Designing a minibinder against a Pseudomonas jacalin-type lectin domain-containing protein

The target is a jacalin-type lectin domain-containing protein from Pseudomonas.

Target sequence: MSRALQLNPSIMRINDPAFLTATINGGTGPHLRIIKVPSPLNFNSTSTPSLTWKTYPQGELLVLSAGHTKNGTTVRFEIVFFVKPLTGQYPISGDSDRNALTYYSDPVAGTLHKGVEGTLNIEYDEINETLRGTFYGRFDQGGVEGADLFPINGEFLAYGGQSSKKSK

Starting binder sequence: EREREREKERIKKMLKGPFRKMLRKLRKQIRFVRRLMRLLSSSSPPPPPPPSSSPVSEEEFQALVDKVYALELQQYRILQEIDR

All structures and binding outcomes here are computed predictions, and none has been tested by experiment.

1. The first candidate swaps Q to K at position 74, in the binder's second helix, where glutamine rests against target Q58. Predicted binding is about the same as for the parent, the best design so far, which here is the starting sequence. Lysine keeps the contact, probably because either long polar side chain can lie there. The swap is not kept.

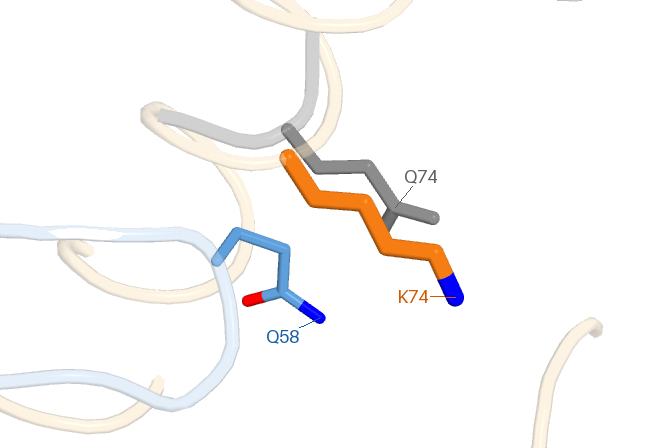
Q to K at position 74 beside target Q58, with the old side chain in gray, the new one in orange and target residues in blue. These views use one predicted model apiece and draw its polar contacts as dashes; the discussion ignores those that don't recur across predictions.

2. In the first helix, R to Y at position 27 replaces an arginine that packs against target L112, K114 and G142, hydrogen bonds to the L112 backbone and forms a salt bridge with D140. The swap is predicted to improve binding, and this candidate becomes the parent. Tyrosine gives up the polar links and lies against target L112, G142 and G143. Binder I30 now reaches target G110, while R24, K28 and R31 each lose a contact. A flat ring may suit this leucine and glycine surface better than a charged chain does.

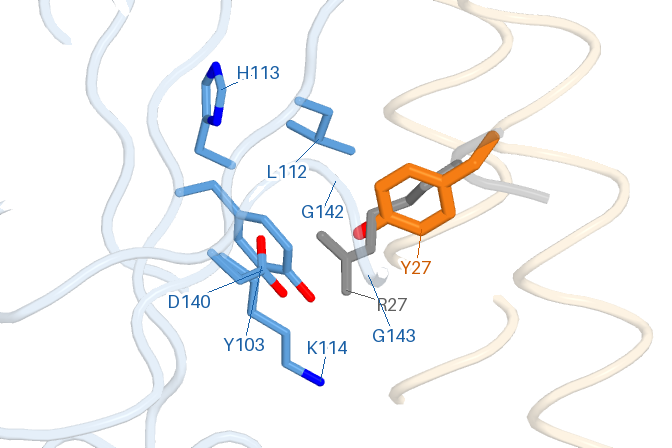
R to Y at position 27, with target L112, K114, D140, G142 and G143.

3. This candidate combines D to G at position 66 with E to K at position 72, both in the second helix. D66 forms a salt bridge with target K54. E72 forms one with target K114, hydrogen bonds to S96 and Y103, and touches F82 and L101. Predicted binding hardly changes, so the parent stays. Glycine only grazes target Y56, and lysine keeps just the packing on F82 and L101. The lost polar links may be worth little, since water competes for exposed charges.

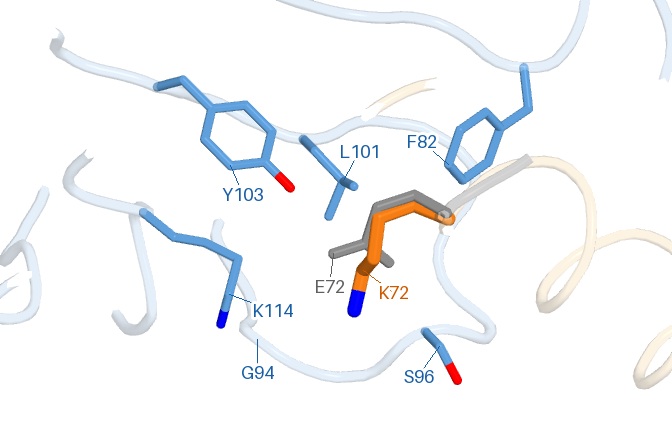
E to K at position 72, with target F82, S96, L101, Y103 and K114.

4. Next come L to K at position 73 and Y to W at position 76. L73 sits among target Y56, Q58, G59, L61 and F82, while Y76 touches F82, V83 and D97 and hydrogen bonds to N99. The candidate is predicted to bind more weakly and is dropped. Tryptophan retains the tyrosine's contacts. Lysine hydrogen bonds to the backbone of target E60 and F82 but loses Y56, and binder D66 loses its salt bridge. Placing a charge in a largely nonpolar pocket is the likelier cost, though the two swaps are not tested separately.

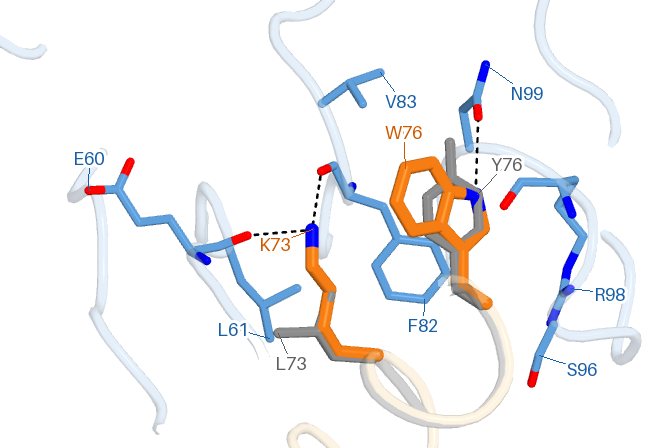
L to K at position 73 and Y to W at position 76, with target E60, L61, F82, V83 and N99.

5. The swaps are P to S at position 46, a loop residue with no lasting target contact, and Y to F at position 69, which packs against target E78, V80 and Y103 and hydrogen bonds to E78. The result is no clear predicted gain or loss, and neither is kept. Serine also makes no lasting contact. Phenylalanine preserves the packing and adds target Y56, suggesting that the ring matters more than the hydroxyl.

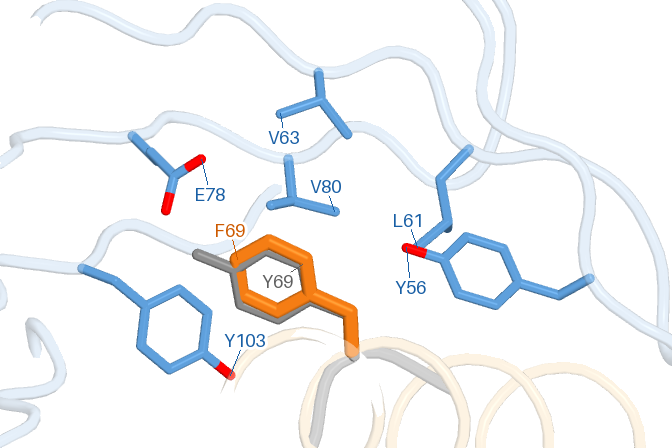
Y to F at position 69, with target Y56, E78, V80 and Y103.

6. Here D to S at position 66 accompanies L to T at position 73. The aspartate pairs with target K54, and the leucine fills the pocket around Y56, L61 and F82. The predicted loss is large, and the candidate is discarded. No reliable bound arrangement emerges, so its contacts cannot be read. Because candidate 3 tolerates losing D66, suspicion falls on threonine, which may be too short and polar to fill the pocket.

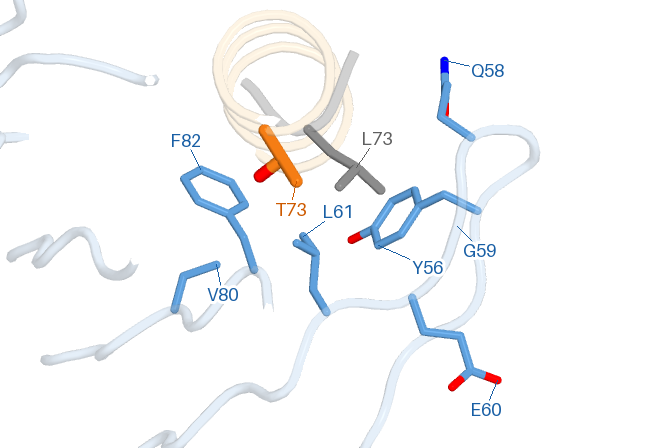
L to T at position 73, overlaid on the parent's pose, with target Y56, Q58, G59, L61 and F82.

7. This candidate pairs R to G at position 34 with L to F at position 73. R34, in the first helix, leans on target A109 and G110, and L73 occupies the pocket around Y56, L61 and F82. It is predicted to bind more tightly and becomes the parent, with both swaps. Phenylalanine keeps the leucine's contacts and adds target E60, while glycine just brushes P107, V108 and G110. Binder I30 gains target T111, M37 gains P107 and Q62 hydrogen bonds to E78, although F61 and E72 each lose a contact. A fuller pocket or a closer fit of the first helix could explain the gain, and neither swap can take the credit alone.

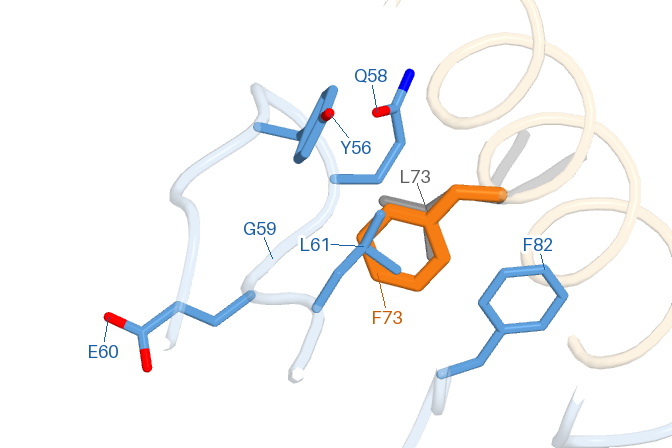
L to F at position 73, with target Y56, Q58, G59, E60, L61 and F82.

8. E to K at position 72 returns, now with Q to G at position 74. E72 touches target L101 and has polar links to S96, Y103 and K114, while Q74 only skims Q58. Predicted binding stays level, and the parent is retained. Lysine still touches L101 but brings its positive charge near target K114, and glycine makes little contact. As in candidate 3, the glutamate's network appears dispensable.

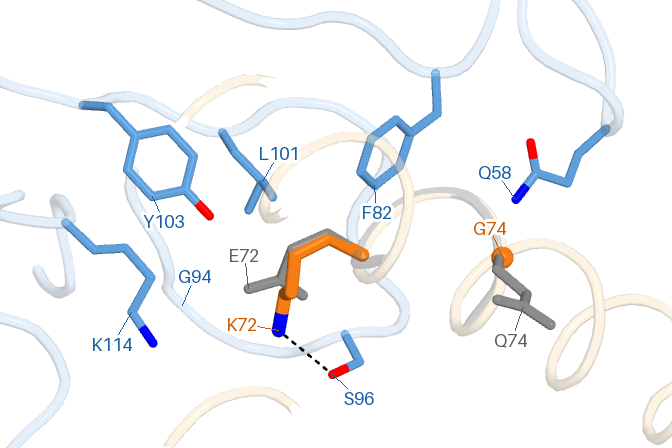
E to K at position 72 and Q to G at position 74, with target Q58, S96, L101, Y103 and K114.

9. The same positions take E to Y at position 72 and Q to D at position 74, replacing the glutamate's links to target S96, Y103 and K114 and the glutamine's light touch on Q58. The pair is predicted to leave binding much as it is and is not adopted. Tyrosine packs against target F82, S96, L101 and K114, and aspartate hydrogen bonds to Q58. New packing may simply offset lost polar bonds.

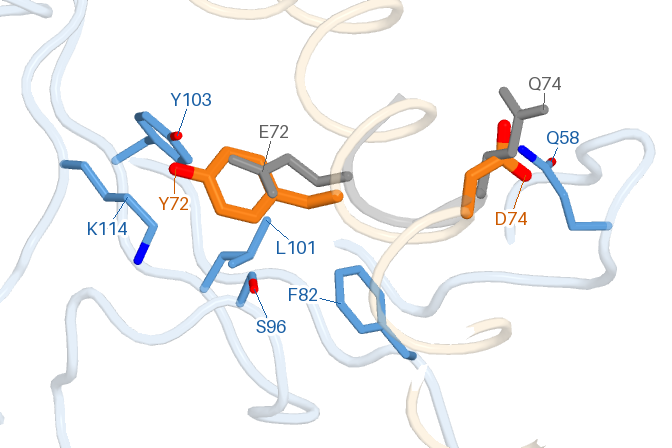
E to Y at position 72 and Q to D at position 74, with target Q58, F82, S96, L101 and K114.

10. A single swap, G to L at position 34, replaces the glycine that lightly touches the target's P107, V108 and G110. It is predicted to impair binding severely, so glycine stays. Leucine packs against P107 and G110, while binder M37 loses its contact with P107. The branched side chain may hold the first helix away from the target loop. The earlier arginine is also large, but may be flexible enough to bend aside.

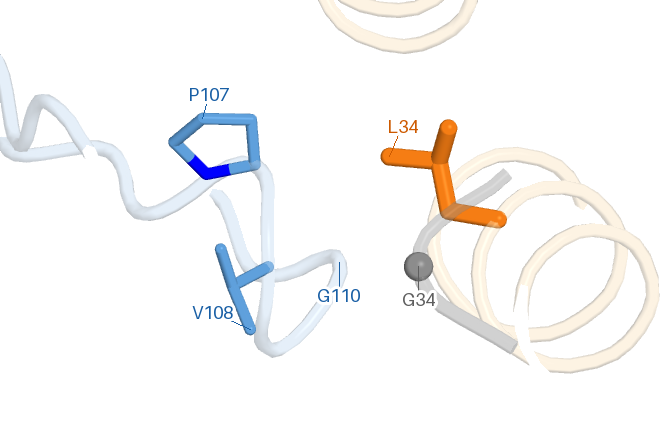
G to L at position 34, with target P107, V108 and G110.

11. Y to H at position 76 changes a ring that now spreads across target F82, V83, D97, R98 and N99. The candidate is predicted to bind about as well as the parent, which stands. Histidine packs against F82 and S96 and hydrogen bonds to the backbone of S96 and R98. A smaller polar ring seems to be an even trade beside this loop.

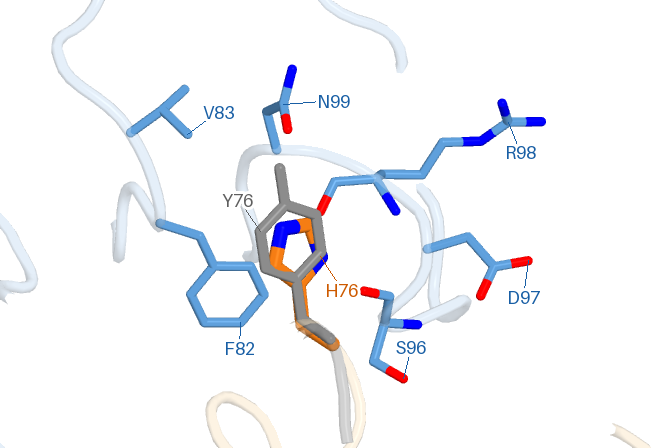
Y to H at position 76, with target F82, V83, S96, D97, R98 and N99.

12. Near the start of the second helix, E to L at position 58 removes a glutamate that touches target T73 and P107 and hydrogen bonds to the T74 backbone. The predicted effect on binding is negligible, and the swap is set aside. Leucine keeps only P107, and binder Q62 loses its hydrogen bond to target E78. These polar contacts probably contribute little.

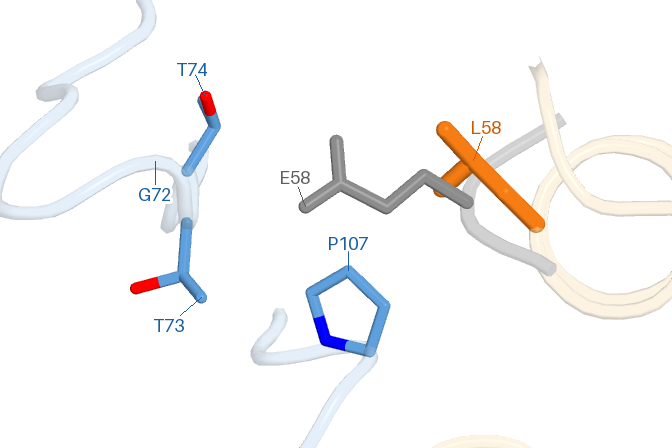
E to L at position 58, with target T73, T74 and P107.

13. In the first helix, I to T at position 30 shortens a side chain lying on target G110, T111 and L112. Predicted binding neither rises nor falls appreciably, and isoleucine is retained. Threonine trades that packing for a hydrogen bond to the G110 backbone, and binder R31 gains a backbone hydrogen bond to the same residue. The polar gains may balance the lost packing.

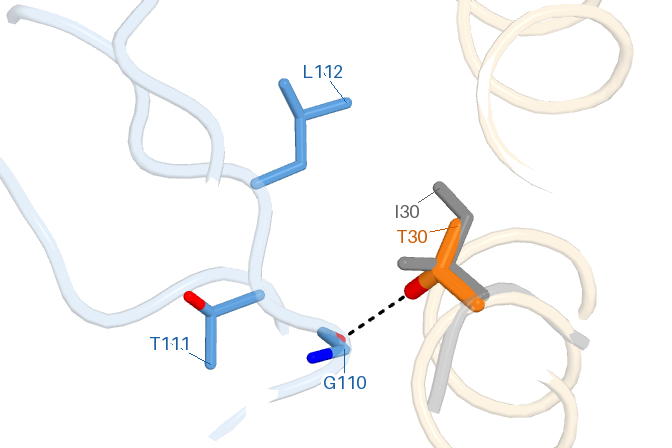
I to T at position 30, with target G110, T111 and L112.

14. This candidate has F to L at position 73 and Q to E at position 75. F73 fills the pocket around target Y56, L61 and F82, and Q75 rests on and hydrogen bonds to S96. Binding is predicted to be essentially unchanged, leaving the parent in place. Leucine keeps all the pocket contacts except E60, while glutamate scarcely reaches S96. Either nonpolar residue seems adequate at 73, which hints that G34 matters to the gain in candidate 7.

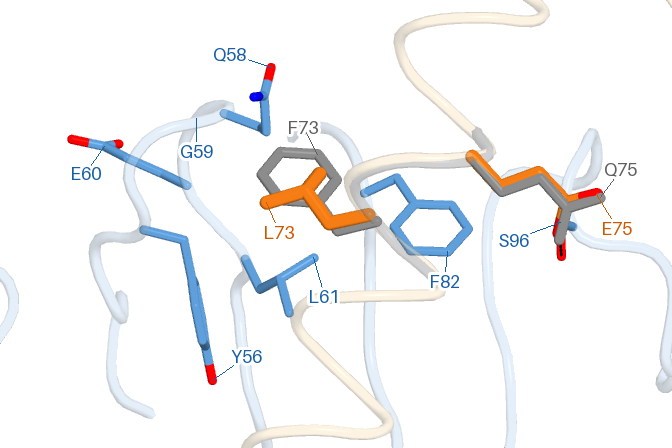
F to L at position 73 and Q to E at position 75, with target Y56, E60, L61, F82 and S96.

15. R to Q at position 31 comes with Y to F at position 69. R31 is only in passing contact with target G110, while Y69 packs against E78, V80 and Y103 and hydrogen bonds to E78. The candidate is level with the parent in predicted binding and is not carried forward. Glutamine remains marginal, and phenylalanine keeps the packing, again suggesting that the hydroxyl is optional.

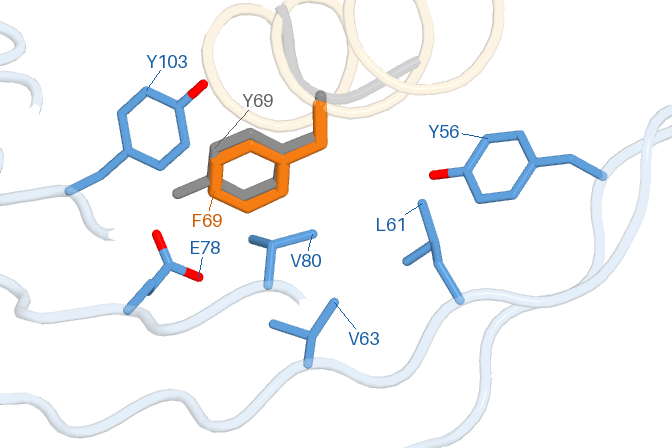
Y to F at position 69, with target E78, V80 and Y103.

16. Y to L at position 76 removes the ring lying across target F82, V83 and the D97 to N99 loop. Little changes in predicted binding, and the parent is kept. Leucine touches only F82. That is the one packing partner shared by tyrosine, histidine and leucine, so the loop contacts may be secondary.

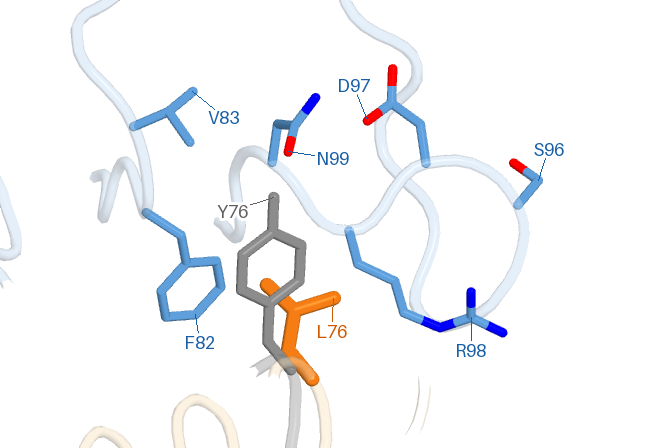
Y to L at position 76, with target F82, V83, D97, R98 and N99.

The best design is candidate 7, carrying R to Y at position 27, R to G at position 34 and L to F at position 73. It is predicted to bind far more tightly than the starting design, and its modelled interface is confident.

Final binder sequence: EREREREKERIKKMLKGPFRKMLRKLYKQIRFVGRLMRLLSSSSPPPPPPPSSSPVSEEEFQALVDKVYALEFQQYRILQEIDR

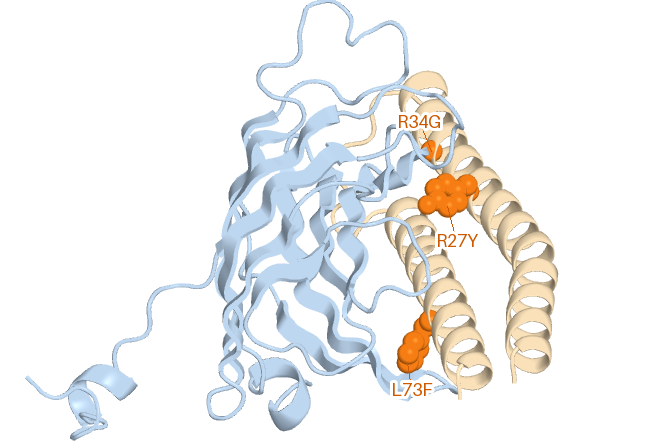
The whole final complex, with the target in pale blue, the binder in pale orange and the side chains that differ from the start as orange spheres.

Against this target, the predictions favor a sizeable nonpolar side chain, F or L, at binder position 73, in the pocket around target Y56, L61 and F82. Both candidates with a charged or small polar residue there show predicted losses, although each carries a second swap. On the first helix, the predictions favor tyrosine over arginine at 27, against target L112 and G142, and glycine at 34, where leucine beside the P107 loop is to be avoided.

Either Y or F serves at binder position 69, over target V80 and Y103, and Y, H or L serves at 76, against target F82. Binder F61, V65 and V68 add nonpolar packing around target P107 and L112, but are never varied. Positions 30, 31, 58, 66, 72, 74 and 75 each tolerate substitution, and rearranging their salt bridges and hydrogen bonds brings no clear predicted gain. Overall, the predictions favor a well-filled nonpolar pocket and a close fit along the first helix.